The target is the large polyvalent protein-associated domain-containing protein from Streptococcus, possibly a single domain of it.

Target sequence: MNTFKKDIIQHYPKNDSFLYRLLSRMQYDCNYYLGNGERCEKYLWGETVELHLAYMELLWDNFSSTEKPEWLTKEELEDYKRKMILK

Starting binder sequence: MSKEKLLFNEVYLVKPEELEEVAKKAIETVKDKAKEVGLDPDIVSEMISKIYEKLEEVEESGKPAILMVEVRKKDGKEISDVDLFELEEN

Predicted structure:
């Protein structure tokens, strides 16, 4: 487990630029995981599907309703969960 | 406004006592990713210089920070960013 990512999540800067850019990268990771990445968890910033999605949701929830990124909706987050968490 | 395409984004926790280790990791990553995506060598040199500049800022402040290294492609041009972000205290 890469402990510095846990430190980042616990102490992340409340800077909108940082949050938007990290979320954008984590969404890119989801799209790669579901496409050309062939469901390989190694390339997810969160290291596992469960942690990655939990971290994305935590960061996304930090924004007020008017500041949520337009390029990542709650519906898309739920869709990533359905597609990335196999049953 | 223009569509941007992320080529890579890497995040490092930078502690003042670990500056050489972080520099090594960040520079190695930039070089490896540059080979994978075919970055302009001038962009690679610029990013390496900025990494050293930002790490010097951490050395002078004595406070840990987050280093974010990113390359995007916008309108056919590669755009690099190397930024520091302060951690929240408590």
């Amino acid at each position: 487990m890469n402990t510095f990512k846990k430190d980042i999540i616990q102490h992340y800067p409340k800077n909108d630029s940082f949050l938007y850019r990290l979320l954008s990268r984590m969404q890119y990771d989801c799209n790669y995981y579901l496409g050309n990445g062939e469901r390989c968890e190694k390339y997810l910033w969160g290291e596992t599907v469960e942690l990655h999605l939990a971290y994305m949701e935590l960061l996304w929830d930090n924004f007020s309703s008017t500041e949520k990124p337009e390029w990542l909706t709650k519906e898309e987050l739920e869709d990533y969960k359905r597609k990335m968490i196999l049953k | 406004m223009s569509k941007e395409k992320l080529l890579f984004n890497e995040v490092y926790l930078v502690k003042p006592e670990e500056l050489e280790e972080v520099a090594k990791k960040a520079i190695e990553t930039v070089k490896d990713k540059a080979k994978e995506v075919g970055l302009d060598p001038d962009i690679v040199s610029e990013m390496i210089s900025k990494i050293y500049e930002k790490l010097e800022e951490v050395e002078e402040s004595g406070k840990p920070a987050i280093l974010m290294v990113e390359v995007r492609k916008k309108d056919g041009k590669e755009i690099s960013d190397v930024d520091l972000f302060e951690l929240e205290e408590n």

Nothing was tested at the bench, so all structures and effects on binding here are a model's predictions.

The first mutant combined E10M, L13E and F85D. The binder's E10 had grazed target R25, L13 had rested against target D7, and F85 had lain across target P13, N15 and F18. Predicted affinity stood below that of the starting design, which remained the running best. The mutant could not be placed reliably on the target. Putting acids at two nonpolar contact sites, one beside the already acidic target D7, was a plausible cause.

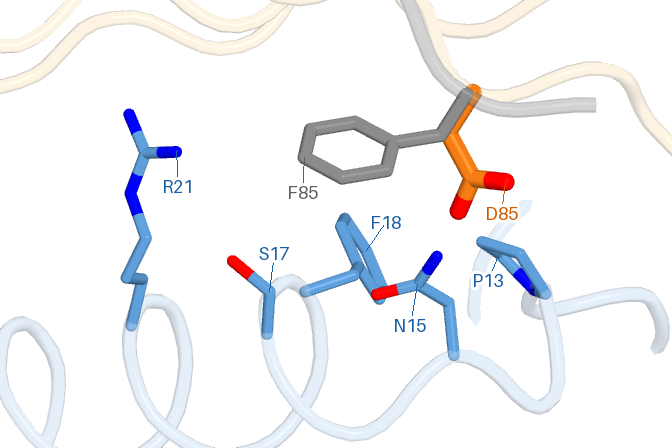
F85D is overlaid on the earlier pose near target P13, N15 and F18, with the old side chain gray, the new one orange and target residues blue. The close-ups each come from a single predicted structure, whose polar contacts are dashed; some don't hold up in repeat predictions, and the text doesn't count them.

The second mutant carried N9G, Y12F and D83T. The binder's N9 had leaned on target R25 and hydrogen-bonded to it through the backbone, D83 had formed a salt bridge with target R21, and Y12 had made no lasting contact. The modelled hold on the target was looser than that of the running best, and no dependable pose emerged. Glycine may have made the first strand too flexible, while threonine removed a charge partner for target R21.

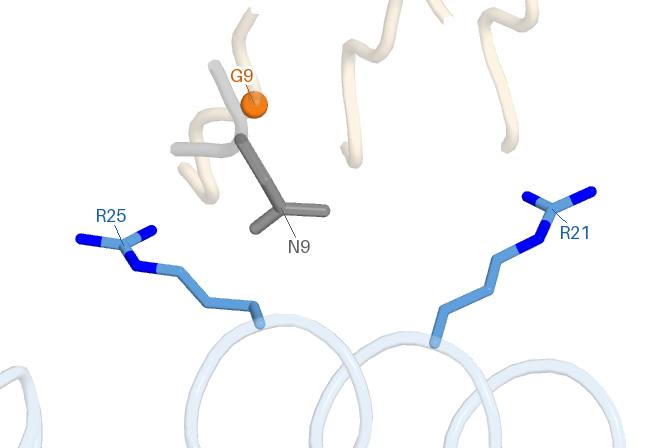
N9G is shown with target R21 and R25.

E70R reversed the charge of a second-strand residue that had formed a salt bridge with target R21. After this mutation, predicted affinity was lower. The binding position became uncertain, probably because an attraction had been replaced by repulsion between arginines.

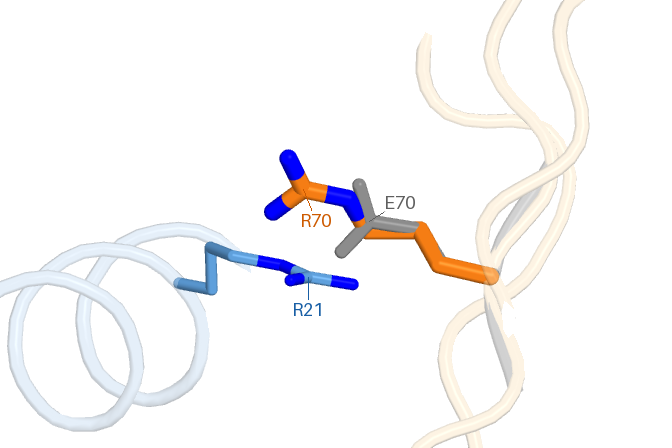
E70R is overlaid on the earlier pose beside target R21.

L13F enlarged the first-strand side chain that had rested against target D7. It greatly improved predicted binding and became the running best. The new ring kept that contact and also reached target F4, I8 and H11. Nearby, binder V11 gained contact with target F18, while binder I66 lost target P13. The broad aromatic face probably covered a partly hydrophobic patch that leucine had left exposed.

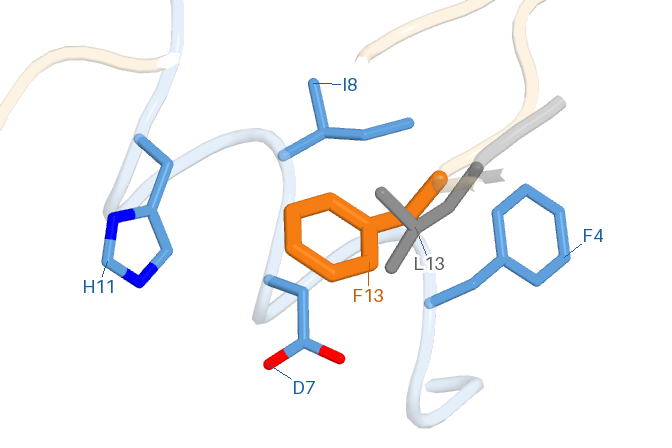
L13F is shown among target F4, D7, I8 and H11.

E86V changed a residue in the binder's C-terminal loop that had only brushed target P13. The modelled complex appeared far less stable than the running best. Valine still only brushed that proline, but binder F13 lost contact with target H11, and binder E88 lost its backbone-to-backbone hydrogen bond to the same histidine. Gains elsewhere, including binder I66 and L87 against target P13, did not compensate. The effect seemed indirect, perhaps through the shape of the loop.

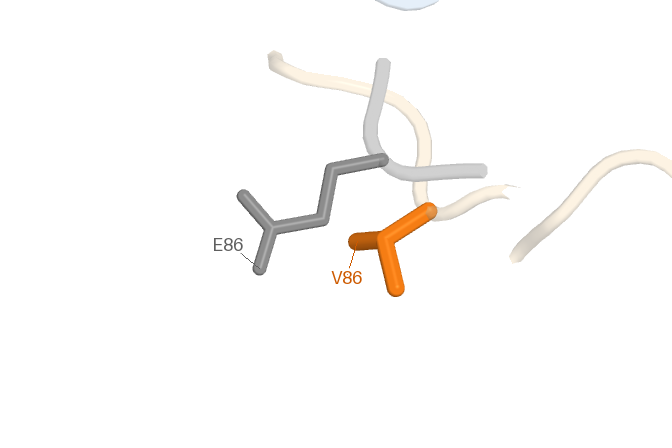
E86V is shown with no target residue close enough to draw.

E86D shortened the same glutamate at the fringe of target P13 while keeping its charge. Predicted affinity stood far below that of the running best. The marginal contact persisted, yet binder E88 again lost a backbone hydrogen bond to target H11. As with valine, binder E70 lost its packing against target R21, and binder N9 gained a hydrogen bond to target R25. Charge alone evidently did not suffice. Glutamate may have supported the loop better, though its own contacts did not explain so large an effect.

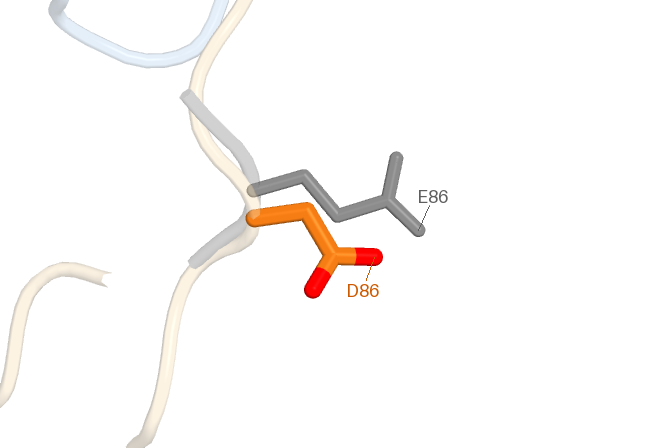
E86D is shown with no target residue within drawing range.

V11E put an acid on the first strand where valine had nestled against target I8 and F18. It left the predicted grip much looser than that of the running best. The glutamate hydrogen-bonded to target W45 but gave up the valine's contacts, and binder F13 and M68 lost target I8 and L22, respectively. One new hydrogen bond probably could not repay the cost of burying a charge in a hydrophobic patch.

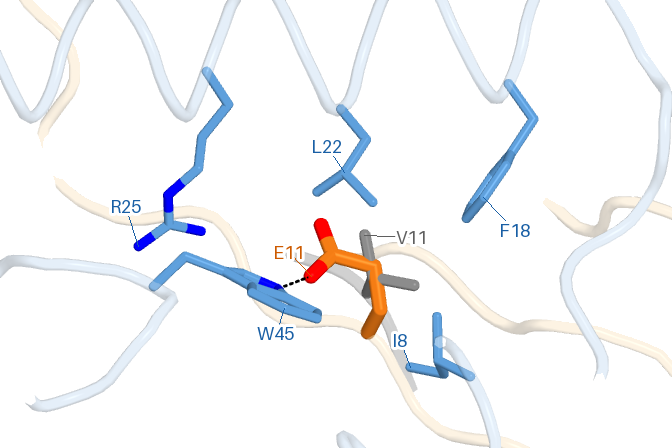
V11E is shown with target I8, F18, L22, R25 and W45.

L6F, M68I and E88V came together. The binder's L6 had touched target R25 and Y28, and M68 had touched target F18, R21 and L22. Its E88 had lain against target P13 and K14, with hydrogen bonds to target H11 and the K14 backbone. Predicted affinity was much lower afterwards, and the model found no trustworthy arrangement. All three substitutions were hydrophobic, but a bulky ring or a stiff, branched side chain may have fitted these sites poorly. None could be blamed individually.

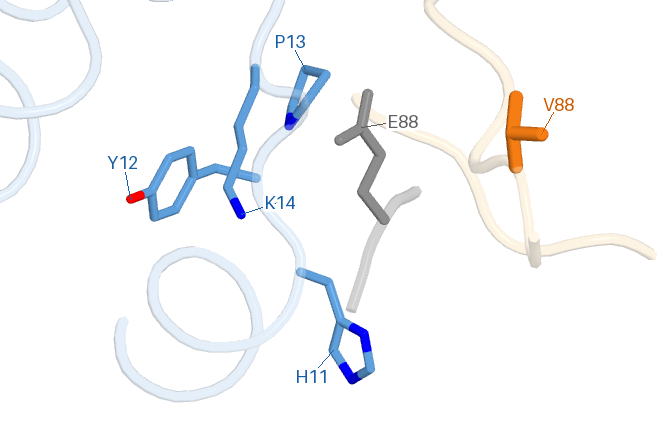
E88V is overlaid on the earlier pose near target H11, Y12, P13 and K14.

The next mutant carried F13Y, K50E and F85Y. The binder's F13 had covered target F4, D7, I8 and H11, F85 had covered target P13, N15 and F18, and K50, on the second helix, had made no consistent contact. The combination sharply worsened predicted binding. Binder Y85 kept its predecessor's contacts and added a hydrogen bond to target R21. However, binder Y13 lost target H11, as did the backbone hydrogen bonds of binder E88. An added hydroxyl may have displaced the binder around that histidine, although the charge reversal could also have contributed.

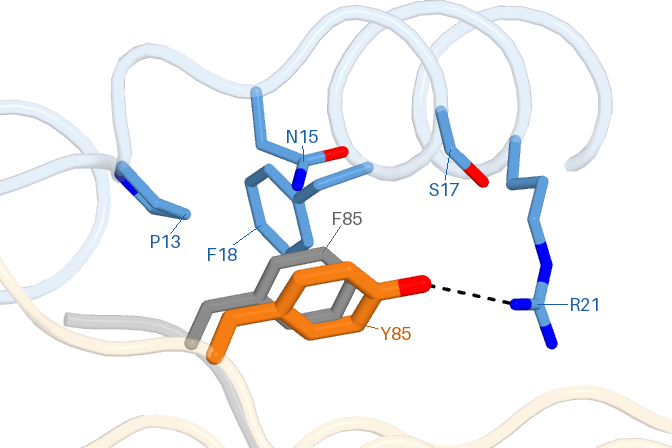
F85Y is shown with target P13, N15, F18 and R21.

S2P, E70D and D81L were tried together. The binder's S2 had lacked a regular partner, E70 had lain against target R21 in a salt bridge, and D81, on the third strand, had only skimmed that arginine. The modelled complex appeared more stable, and this mutant became the running best. Binder P2 met target W71, D70 kept the salt bridge, and L81 settled against target R21. Binder R72 also moved against that arginine and hydrogen-bonded to its backbone. These gains apparently outweighed lost salt bridges from binder D83 to target R21 and from binder E10 to target R25. Proline often stacks well on tryptophan, and leucine can cover arginine's nonpolar stem, so either might have helped.

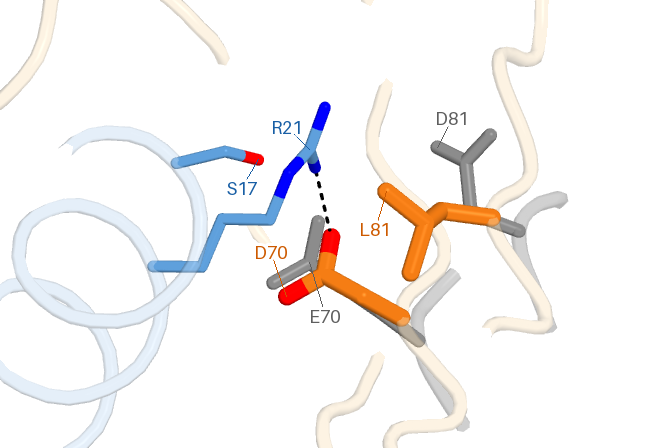
E70D and D81L are shown with target S17 and R21.

P2M, L87H and E89T altered both ends of the binder. Its P2 had sat against target W71, L87 had sat against target H11, and E89 had lightly touched target Q10 and H11. Predicted affinity fell far below that of the running best. Methionine kept the tryptophan contact and added target S24, but binder H87 only grazed target D7 and H11, and T89 only grazed the latter. Binder F13 lost target H11, and binder E88 lost its backbone pairing with it. A weaker hold around that histidine seemed the likeliest explanation.

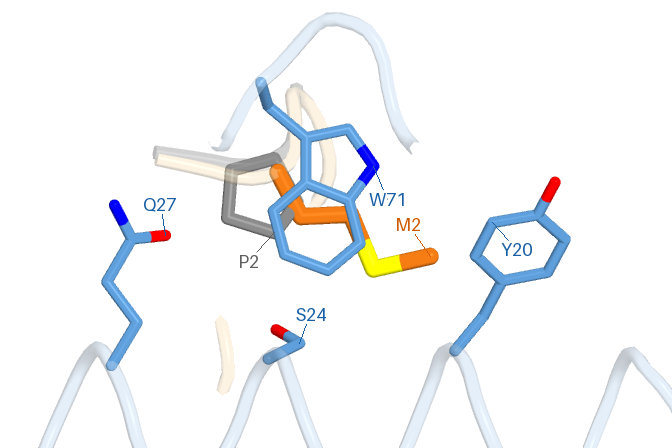
P2M is shown with target Y20, S24, Q27 and W71.

Another mutant combined N9Q, Y12F and D70E. The binder's N9 had engaged target R25, Y12 had brushed target F4 and I8, and D70 had paired with target R21. The computed hold was much looser than that of the running best. Binder Q9 kept the old contacts and added a hydrogen bond to the backbone of target R21, while binder R72 lost its bond to that backbone. Binder E70 retained the salt bridge and D83 regained one, but V11 lost target F18. The longer side chains may have shifted the sheet, though the contacts did not clearly account for the size of the drop.

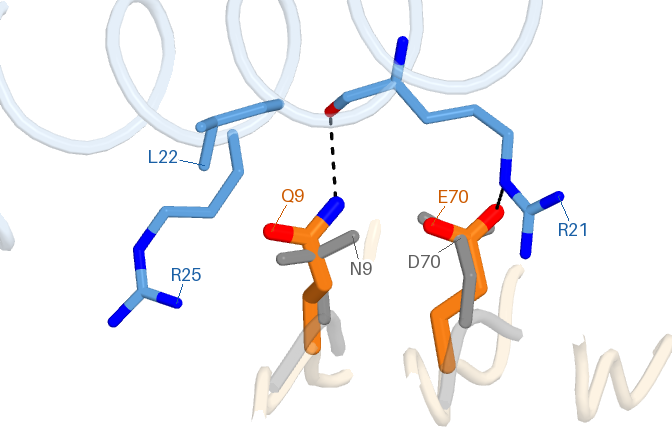
N9Q and D70E are shown with target R21, L22 and R25.

L6I, E86Q and E89P followed. The binder's L6 had rested on target R25 and Y28, while E86 had skirted target H11 and P13, and E89 had skirted target Q10 and H11. Afterwards, predicted affinity was much lower. Isoleucine kept the leucine's contacts and added target S24, but binder P89 had no stable partner. Binder E88 lost its hydrogen bond to the target K14 backbone, F13 lost target H11, and V11 lost target F18. As in the earlier mutants at position 86, a disturbed C-terminal loop was a possible cause.

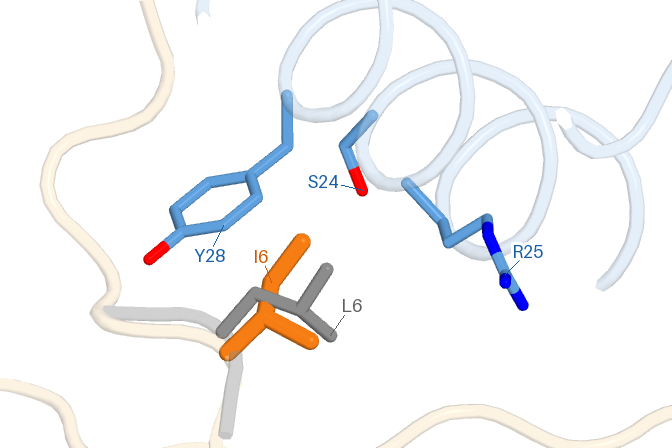
L6I is shown with target S24, R25 and Y28.

E4F replaced a glutamate in the binder's N-terminal loop that had made no sustained contact. It left predicted binding about the same and was not carried forward. The ring found no partner either, which probably explained the indifference. Binder M68 regained target L22, while binder R72 lost its hydrogen bond to the target R21 backbone, suggesting that this bond was not essential.

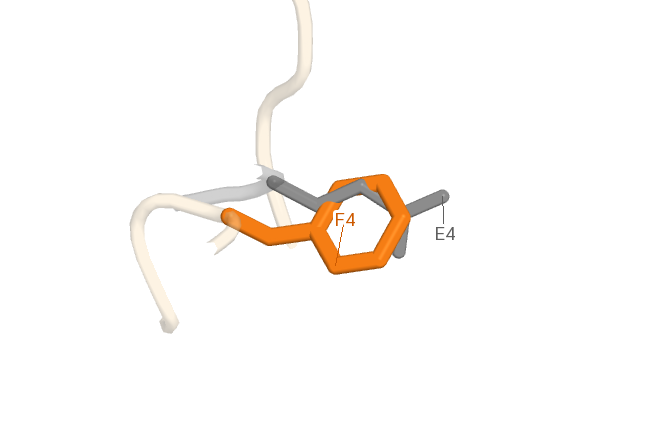
E4F is shown with no target residue near enough to include.

A65R, I79V and L87P were introduced together. The binder's A65 and I79, on the second and third strands, had not steadily touched the target, while L87 had leaned on target H11. The modelled complex appeared more stable, making this mutant the running best. Proline kept the histidine contact and the other two positions stayed unengaged, so the contacts did not explain the gain. Proline may have stiffened the loop beside binder E88, but effects of the other mutations on the fold were also possible.

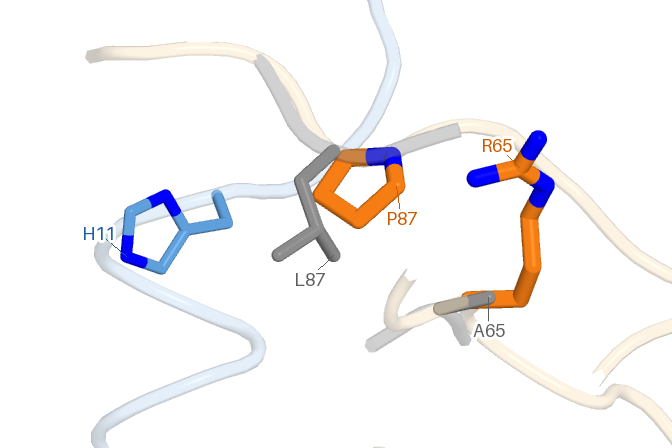
L87P and A65R are shown with target H11.

P2K, E10L and F85L came next. The binder's P2 had touched target W71, E10 had been at the edge of target R25, and F85 had spanned target P13, N15 and F18. Predicted affinity stood far below that of the running best, with no reliable placement on the target. Losing the ring at position 85 may have mattered, as in the first mutant, but both mutants also replaced binder E10.

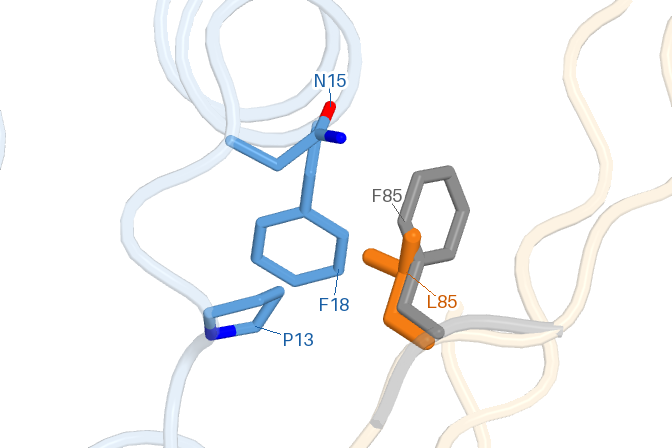
F85L is overlaid on the earlier pose near target P13, N15 and F18.

V11R, F13M and D70E were also combined. The binder's V11 had contacted target I8 and F18, F13 had covered target F4, D7, I8 and H11, and D70 had paired with target R21. The predicted hold was much looser than that of the running best, and the pose was unresolved. Arginine probably suited the hydrophobic site at position 11 as poorly as glutamate had, and methionine lacked the flat face of phenylalanine.

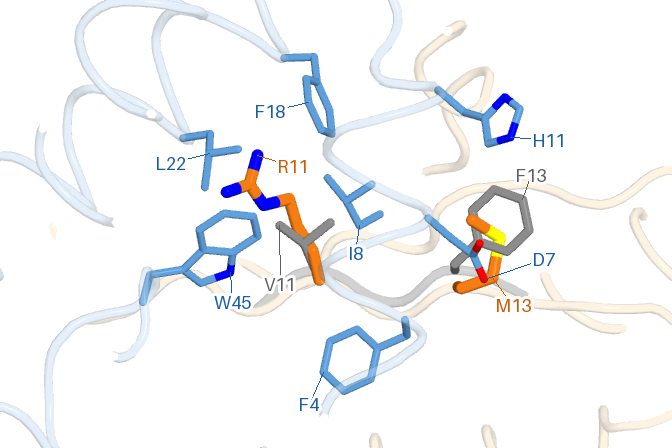
F13M and V11R are overlaid on the earlier pose among target F4, D7, I8, H11 and F18.

The best design overall carried S2P, L13F, A65R, E70D, I79V, D81L and L87P. It had a confidently modelled interface and was predicted to bind far better than the start.

Final binder sequence: MPKEKLLFNEVYFVKPEELEEVAKKAIETVKDKAKEVGLDPDIVSEMISKIYEKLEEVEESGKPRILMVDVRKKDGKEVSLVDLFEPEEN

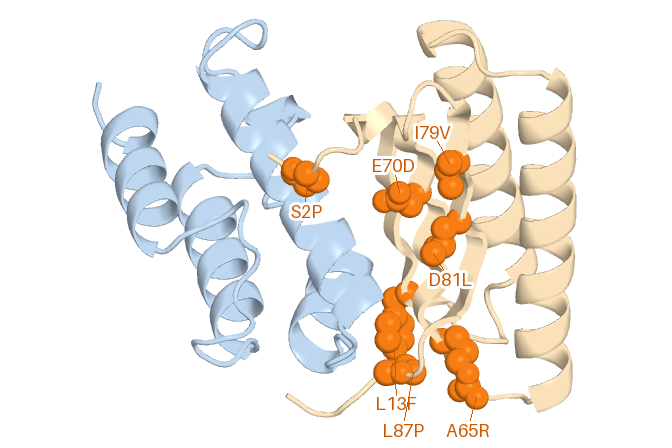
The final complex is shown with the target pale blue, the binder pale orange and the side chains that differ from the start as orange spheres.

The predictions favored nonpolar cover over the target's F4, I8, P13 and F18. The clearest evidence was for phenylalanine at binder position 13 and valine at 11, with I66, M68 and F85 completing that surface. At target R21 they favored an acid at binder position 70, and the best design added leucine at 81 alongside it. Binder L6 and N9 held target R25, and P2 met target W71, although those positions were only changed in combination.

The predictions also favored a C-terminal loop with E86 retained, proline at 87 and the backbone of E88 paired with target H11. They disfavored charges at binder position 11, a positive charge at 70, and combinations that replaced F13 or F85, even with tyrosine. Extra hydrogen bonds did not rescue mutants that lost hydrophobic packing or loosened the hold around target H11.